Mutational analysis of a nanobody designed against a Streptomyces nucleoside-triphosphatase

The target was a nucleoside-triphosphatase from Streptomyces, with the sequence: MSELALAFCTGNQGKFATAGEHLAPWGIEIEQVPLELDEIQTTSVEEIARHKAHQAFARLHRPLFVEDSGFYIEEFGGWPGPMVKHALEALGPAGLTHLADRTEKRTARFASAAVYVDADGQQHVFADDMRAPGTIAAVPLRGTGQRAWSDLWSVFIPQGADTTLSALPSEEQDRIFAQWRRTSVVAAMGAWLASHLDPHRVKV

The starting nanobody, numbered sequentially along its chain, was: QLQLVESGGGLVQAGGSLRLSCTASGSTYKMGWFRQGPGKEREFVAYIRKIGLSTYYADSVKGRFTISRDNAKNTLYLQMNSLKSEDTAVYYCAADGELGPDDAVWGKGTRVTVSS

This is the structural model for those sequences.
Amino acid sequence: MSELALAFCTGNQGKFATAGEHLAPWGIEIEQVPLELDEIQTTSVEEIARHKAHQAFARLHRPLFVEDSGFYIEEFGGWPGPMVKHALEALGPAGLTHLADRTEKRTARFASAAVYVDADGQQHVFADDMRAPGTIAAVPLRGTGQRAWSDLWSVFIPQGADTTLSALPSEEQDRIFAQWRRTSVVAAMGAWLASHLDPHRVKV
Amino acid sequence: QLQLVESGGGLVQAGGSLRLSCTASGSTYKMGWFRQGPGKEREFVAYIRKIGLSTYYADSVKGRFTISRDNAKNTLYLQMNSLKSEDTAVYYCAADGELGPDDAVWGKGTRVTVSS
């Protein structure tokens, strides 16, 4: 008899694999359920995630979670927020850095939210509005290797760094990324589930 | 869920040409190519955006490789000319990944061998 698998409502294979890795230490096995979910027009990833979770539960009627992330430029009122992929499609990394020239501080951050819905349909929200604070570089600075793929990493200078995520040495990138994974909203959800569920269903 | 399937790899002599293809199971925004040579880490080659079809190339391939896409067929192409032995690698199609490495979708790769 198989263990109860928690549904992760996402169409993104990479997010599914990563969430599985983050939840495995807690003994939480997940199933990818690629539902077509509407995203409401808002700057809040938490509001989007809560709305997606509501839709998903109405369809599945079982415990599930969703996740959403965004990139926020303070002096643009949080734009592009959850719409960052669309903004990058229109502007590219050079266009984004050029727009940031209109700001005084270039302040930006990542934000994420995960929403777990229990068997009773109650939502539990795990949000990080200041996931990775920093600034937008004056020009894109792209490094090498696999991590050069992200356009956001070529323009984002994390707080305390002297260059973009993309241009940092691999060892420093690894350290930052490992820290972000350990403190992710999915990790926070996993820790919460471990303390609030039957110990026989959670393995550490 | 998005799936990426590469094709077109093979054996070619230095100075020759090959064209790689990658078919996506659905529409997606940015698509591109990475490669992994023997004993090396996977490295960026080129990308192309869905809207406006803007491109970006790694310095090592600029002028020799041309990336393109057919949005109606959800298919990405890489025309590789003036091939060198250093271009020998497994070539991987990539999509998404704007927010970070965990967001990326990858194909299984297609092998290109450039003989002297």
């Amino acid at each position: 008899m198989s263990e109860l698998a928690l549904a992760f409502c996402t169409g993104n294979q990479g997010k599914f694999a990563t969430a599985g890795e983050h939840l495995a230490p807690w003994g939480i096995e997940i199933e990818q359920v690629p539902l077509e979910l509407d995203e409401i027009q808002t700057t809040s990833v938490e509001e989007i995630a809560r709305h997606k979770a509501h839709q998903a539960f109405a369809r599945l009627h079982r415990p599930l979670f969703v996740e959403d992330s965004g990139f926020y430029i303070e002096e643009f009122g949080g734009w592009p927020g959850p719409m960052v992929k669309h903004a990058l499609e229109a502007l590219g990394p050079a266009g984004l850095t050029h727009l940031a020239d209109r700001t005084e501080k270039r302040t930006a951050r990542f934000a994420s939210a995960a929403v777990y819905v229990d068997a009773d349909g109650q939502q539990h929200v795990f949000a990080d509005d200041m996931r990775a604070p920093g600034t937008i570089a004056a020009v894109p600075l792209r490094g090498t290797g696999q991590r050069a793929w992200s356009d956001l990493w070529s323009v984002f200078i994390p707080q305390g760094a002297d260059t973009t995520l993309s241009a940092l040495p691999s060892e420093e990138q690894d350290r930052i990324f490992a820290q972000w994974r350990r403190t992710s909203v999915v990790a926070a959800m996993g820790a919460w589930l471990a303390s609030h569920l039957d110990p026989h269903r959670v393995k550490v | 869920q998005l799936q990426l399937v590469e094709s077109g790899g093979g054996l070619v002599q230095a100075g020759g040409s090959l064209r790689l293809s990658c078919t996506a199971s659905g529409s997606t925004y940015k698509m591109g190519w990475f490669r992994q040579g023997p004993g090396k880490e996977r490295e960026f080659v080129a990308y192309i955006r869905k809207i406006g079809l803007s491109t970006y190339y790694a310095d090592s391939v600029k002028g020799r490789f041309t990336i393109s896409r057919d949005n109606a067929k959800n298919t990405l192409y890489l025309q590789m000319n003036s091939l060198k032995s250093e271009d020998t690698a497994v070539y991987y199609c990539a999509a998404d990944g704007e927010l970070g490495p965990d967001d990326a979708v990858w194909g299984k790769g297609t092998r290109v061998t450039v003989s002297s």

All structures and changes in binding described here were predicted by computation, and none was measured.

Round 1 changed D to E at position 102 of the binder, and predicted binding stayed about the same. The aspartate had only grazed target G14 and T18, and the glutamate grazed G14 alone. Lengthening a side chain so loosely engaged, while keeping its charge, apparently mattered little. The starting design remained the parent, the best design so far and the basis for the next mutation.

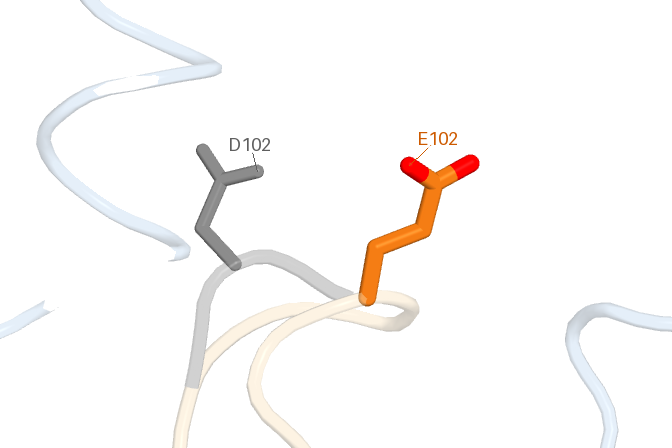
D to E at position 102, with the old binder laid onto the new pose, the old side chain gray and the new one orange; target residues, blue in close-ups, are too distant to be drawn here. Throughout, dashed lines are the polar contacts of just the one model drawn; a bond that most other predictions lack is treated as absent in the text.

Round 2 changed A to I at position 104, and the modelled interface improved. Both residues lay against target W149, but the larger, branched isoleucine probably covered the indole ring better. Elsewhere, binder E98 gained hydrogen bonds to target S150 and the D151 backbone, and binder I51 met target E89, although binder D103 lost its hydrogen bond to target N12. This design became the parent.

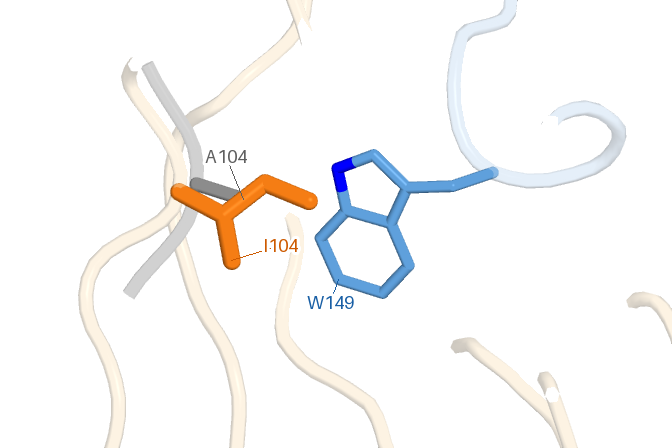
A to I at position 104, with target W149.

Round 3 combined Y to S at position 29 with E to Y at position 98. Predicted binding was weaker, and the pair was discarded. Binder Y29 had rested against target K85, H86 and E89, whereas serine only brushed E89. The new Y98 lay along target K85, L88 and E89 and made hydrogen bonds through its backbone, but those from the glutamate side chain to the target's S150–L152 loop were gone. Either mutation could have been responsible.

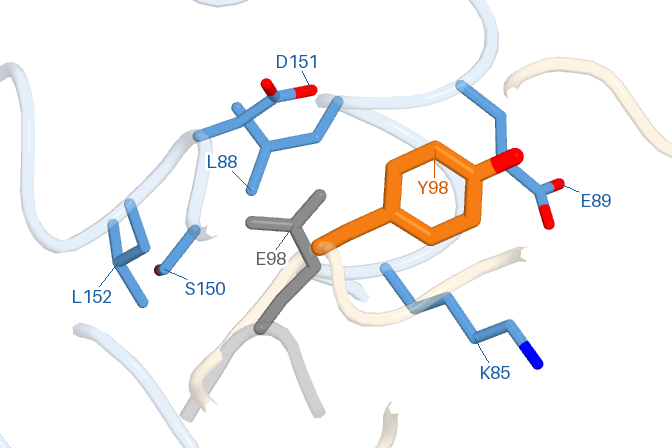
E to Y at position 98, with target K85, L88, E89, S150, D151 and L152.

With Y to Q at position 56, in round 4, the modelled interface deteriorated. The tyrosine had leaned on target R142, and glutamine found no lasting partner. The pose also shifted, and binder Y29 lost contact with target K85 and H86. An aromatic face against the arginine may help to hold the binder in place. The parent was kept.

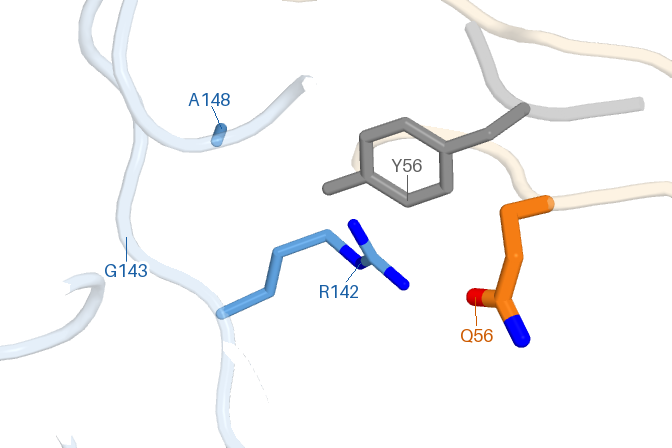
Y to Q at position 56, with target R142, G143 and A148.

Round 5 made E to Y at position 98 alone, which weakened predicted binding. Tyrosine touched target K85 and L88 but made none of the glutamate's hydrogen bonds to target S150, D151 and L152. A carboxylate can accept hydrogen bonds from a hydroxyl and neighbouring backbone amides at once, which seemed to outweigh its closeness to the negatively charged target D151. The binder retained E98.

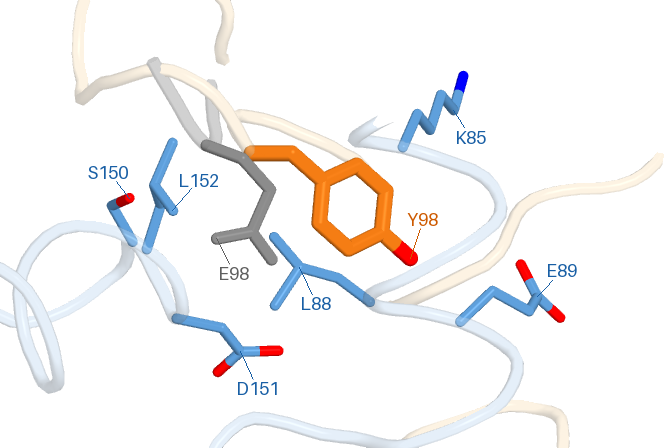
E to Y at position 98, with target K85, L88, E89 and S150 to L152.

In round 6, M to Y at position 31 and G to W at position 32 together made predicted binding much weaker. Both original residues had been in marginal contact with target W149. The mutant could not be placed reliably on the target, so there were no new contacts to interpret. Two bulky rings may have crowded the binder's fold or the space for target W149. Neither mutation was kept.

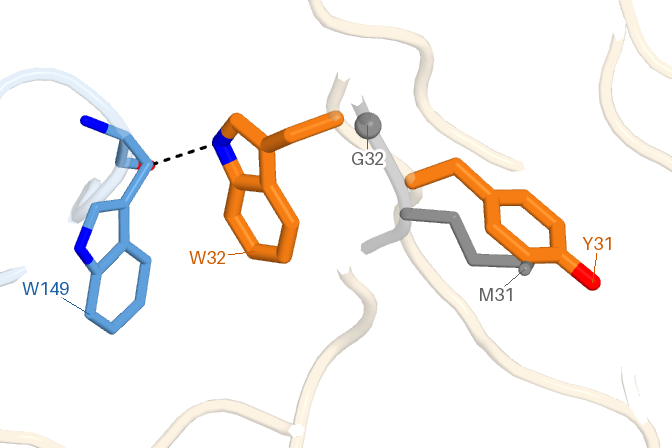
M to Y at position 31 and G to W at position 32, with target W149.

Round 7 paired R to W at position 49 with K to R at position 50, and predicted binding was stronger. Binder R49 had touched target E89 and formed a salt bridge with target D151. Tryptophan replaced that bridge with a hydrogen bond and lay against target L88 as well as E89, a setting suited to a broad ring with an NH donor. Binder R50 kept the lysine's backbone hydrogen bond to target E89 and added a salt bridge to it, while binder L99 gained contacts with target G70 and L152. The two contributions could not be separated, and both mutations passed into the new parent.

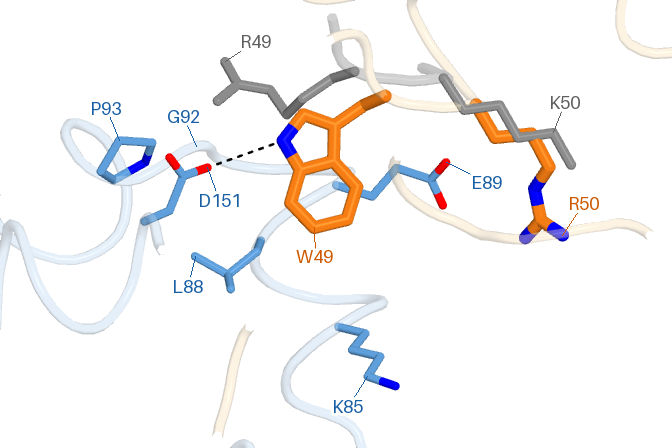
R to W at position 49 and K to R at position 50, with target residues including L88, E89 and D151.

Round 8 introduced Y to W at position 56 and D to P at position 102. The modelled interface deteriorated sharply. Tryptophan preserved the contact with target R142. In this parent, however, binder D102 had a hydrogen bond to target T18 and a salt bridge with target R181, and proline made neither, though it still touched T18. Losing these polar contacts was a plausible cause, but a cost from the tryptophan could not be excluded. The parent was unchanged.

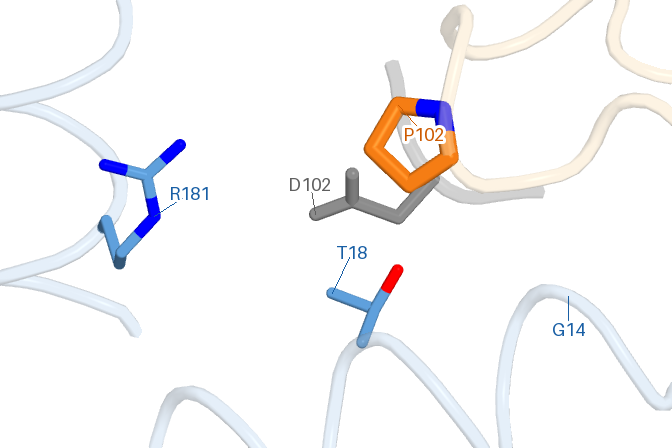
D to P at position 102, with target G14, T18 and R181.

Round 9 applied Y to S at position 29 and E to Y at position 98 to the current parent, giving much weaker predicted binding. Serine formed a hydrogen bond with target E89 but lacked the ring's contact with target K85. Binder Y98 lay only against K85, abandoning the target's S150–L152 loop. The serine's new bond evidently did not make up for these losses, and the pair was dropped.

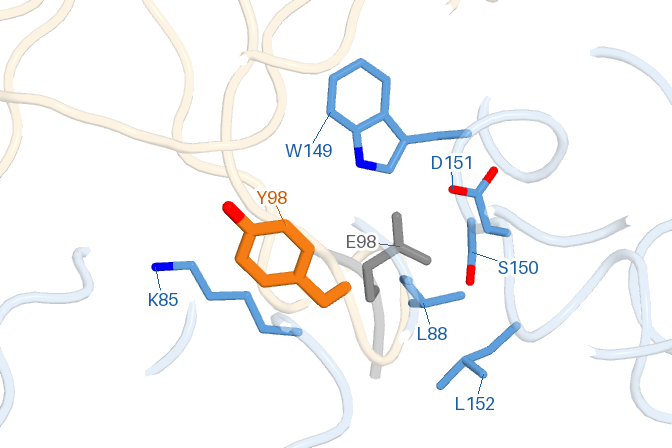
E to Y at position 98, with target K85, L88 and W149 to L152.

In round 10, Y to S at position 29 came with D to L at position 102, and the modelled interface deteriorated markedly. Serine scarcely reached target K85 and E89. Leucine, close to aspartate in shape but nonpolar, only skimmed target T18 and could form neither the hydrogen bond to it nor the salt bridge with target R181. Both sites lost contacts, so the cost could not be assigned to one. The parent stood.

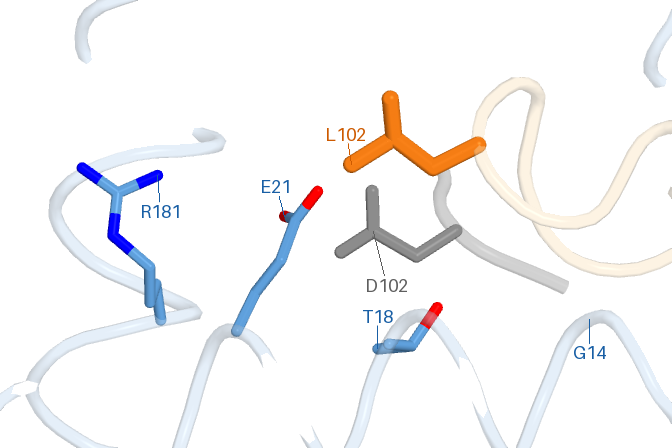
D to L at position 102, with target G14, T18, E21 and R181.

Round 11 changed A to V at position 95 and G to H at position 97. Predicted binding was far weaker, and neither mutation was retained. Valine, like alanine, hardly touched target W149. The glycine had sat at the edge of target W149 and S150, whereas histidine made glancing contacts with target N12, G14, K15 and K85. Between the two sites, binder D96 lost its salt bridge with target K85 and its backbone hydrogen bond to target W149, suggesting that the added bulk distorted this binder loop.

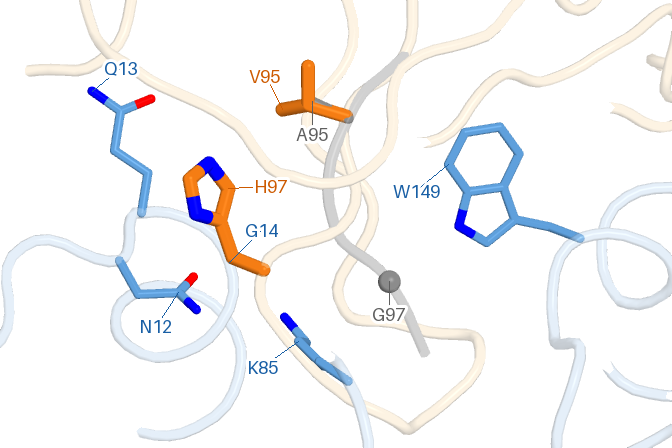
A to V at position 95 and G to H at position 97, with the old binder laid onto the new pose and target N12, Q13, G14, K85 and W149.

Round 12 joined Y to S at position 29 with R to K at position 50, and the modelled interface deteriorated. Serine made only faint contact with target K85 and E89, and the restored lysine had neither the arginine's salt bridge nor its backbone hydrogen bond to E89. A looser hold on this target helix probably explained the result. The parent was retained.

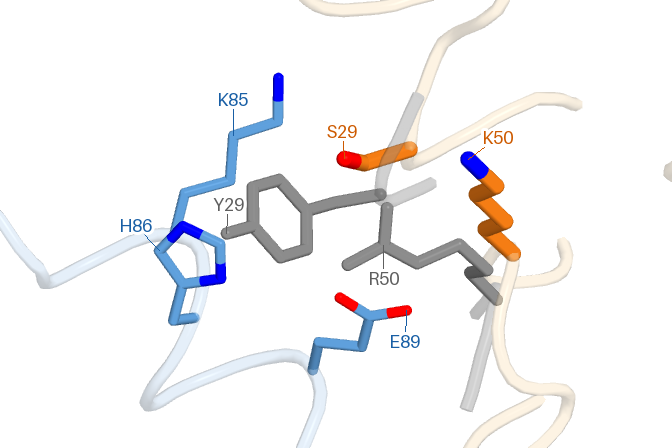
Y to S at position 29 and R to K at position 50, with target K85, H86 and E89.

G to Y at position 97, in round 13, greatly weakened predicted binding. Unlike glycine, tyrosine settled against target N12, but the pose shifted. Binder Y29 left target E89, and binder D96 again lost its backbone hydrogen bond to target W149. Together with round 11, this suggested that the loop relied on the small size or backbone freedom of glycine, which stayed in the parent.

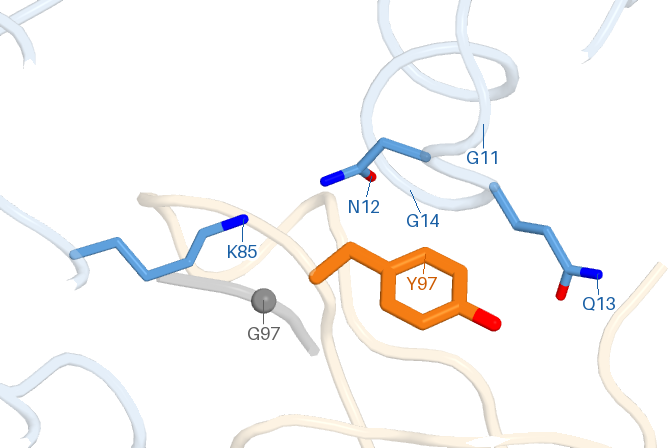
G to Y at position 97, with the old binder laid onto the new pose and target G11 to G14 and K85.

Round 14 made Y to S at position 29 by itself. The modelled interface deteriorated severely, and the mutation was rejected. Serine kept contact with target K85 but not E89, probably being too short to span both as the ring had. Binder E98, L99 and P101 also lost interactions. This mutation alone could therefore account for losses as large as those of rounds 9 and 10, although the contacts did not explain why round 12 was milder.

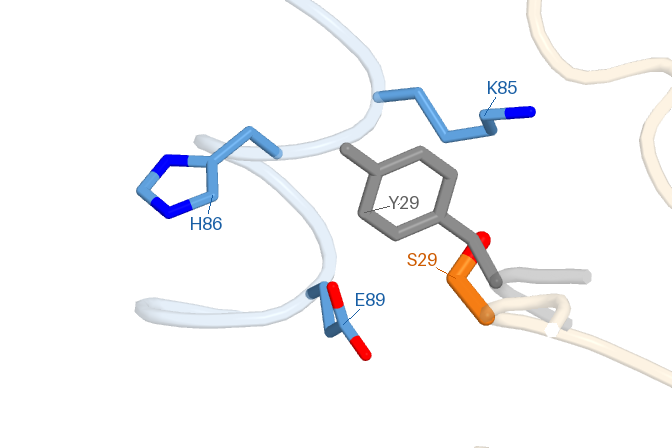
Y to S at position 29, with target K85, H86 and E89.

After A to P at position 95, in round 15, predicted binding was much weaker. Alanine had made little contact with target W149, and no dependable binding arrangement emerged for the mutant. Proline lacks an amide hydrogen and restricts the backbone, so it may have disturbed the strand leading into the binder's long binding loop. Alanine was kept.

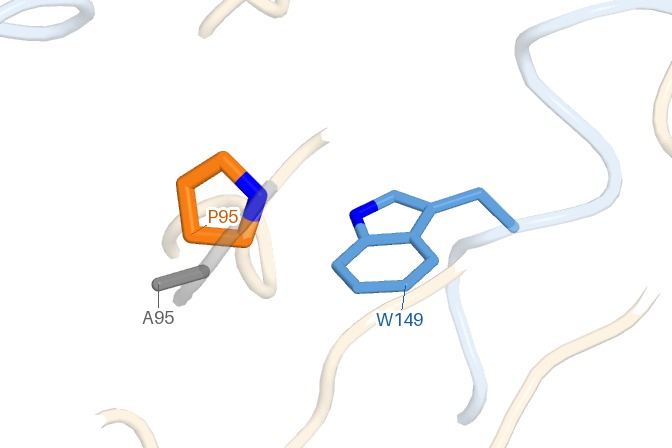
A to P at position 95, with target W149.

Round 16 changed G to T at position 100, and the modelled interface improved. Threonine, like glycine, only brushed target W153, so its own contacts did not explain the gain. Elsewhere, the backbone of binder L2 gained hydrogen bonds to target G11 and Q13, and binder D96 gained one to target N12. Binder L99 lost contact with target L152, and binder D102 lost its hydrogen bond to target T18. The less flexible threonine may have favoured a loop shape that seated the binder better. This design became the parent.

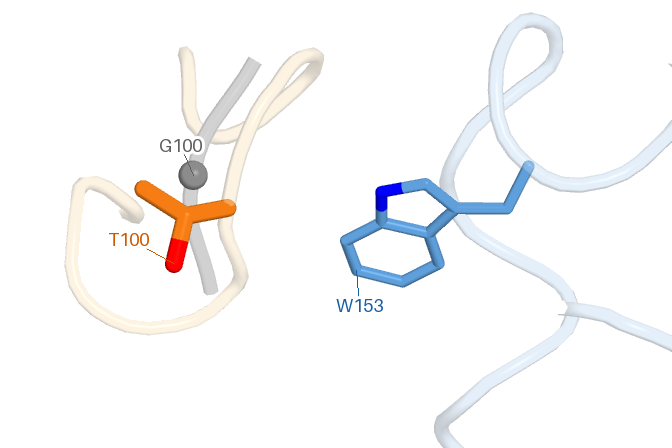
G to T at position 100, with target W153.

In round 17, E to F at position 98 left predicted binding far weaker. The glutamate had lain against target L88 and was hydrogen-bonded, through its side chain and backbone, along target S150 to W153. Phenylalanine touched only target K85. As with tyrosine, a ring apparently could not stand in for the carboxylate, and the parent was kept.

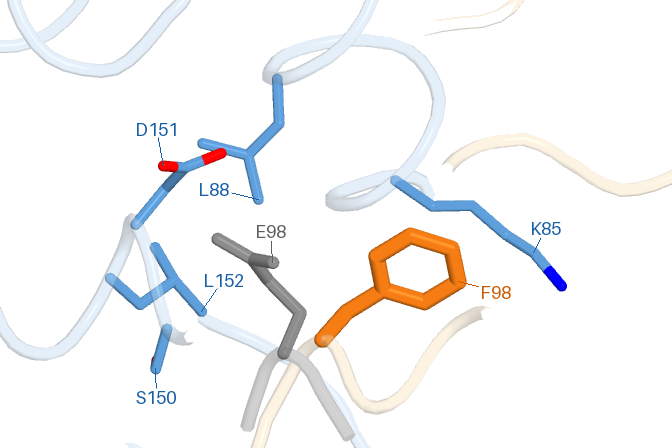
E to F at position 98, with target K85, L88, S150, D151 and L152.

Round 18 combined W to A at position 49 with I to K at position 51, and the modelled interface deteriorated greatly. The tryptophan had covered target K85, L88 and E89 and donated a hydrogen bond to target D151. The isoleucine had rested against E89 and bonded to it through its backbone. Neither replacement held a stable contact, even though lysine might have paired with that glutamate. The share of each mutation was unresolved, and both were discarded.

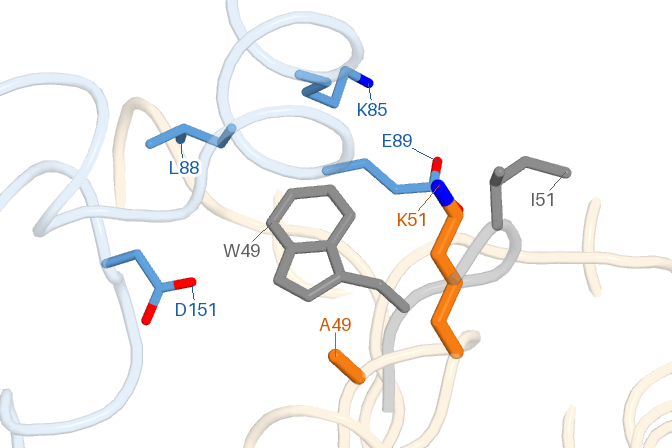
W to A at position 49 and I to K at position 51, with target K85, L88, E89 and D151.

The best design overall came from round 16 and carried R to W at position 49, K to R at position 50, G to T at position 100 and A to I at position 104. Its interface was modelled with confidence, and its predicted binding was much stronger than that of the starting design. Its sequence was: QLQLVESGGGLVQAGGSLRLSCTASGSTYKMGWFRQGPGKEREFVAYIWRIGLSTYYADSVKGRFTISRDNAKNTLYLQMNSLKSEDTAVYYCAADGELTPDDIVWGKGTRVTVSS

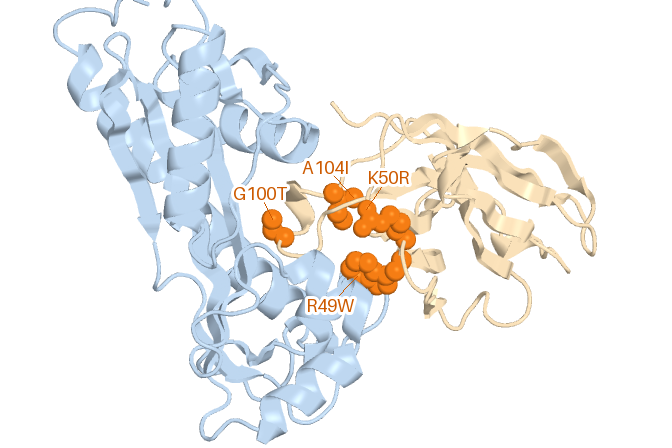
The whole final complex, with the target pale blue, the binder pale orange and the side chains that differ from the start as orange spheres.

The predictions favoured a binder that held both the target's K85–E89 helix and its W149–W153 segment. Against the helix, they preferred aromatic side chains at binder positions 29 and 49, with R50 and I51 engaging target E89, although positions 49 to 51 were never changed singly. Target W149 was surrounded by binder K30, F34, F44, Y47, A94 and I104, and the larger hydrophobic residue did better than alanine at 104. Position 98 favoured glutamate, with its hydrogen bonds to target S150–L152, despite the nearby like charge. Support came from a tyrosine at 56 against target R142, threonine rather than glycine at 100 and, less certainly, an acidic residue at 102 near target R181. The predictions disfavoured serine at 29, glutamine at 56, proline at 95, rings at 97 or 98, and bulky residues placed together at 31 and 32.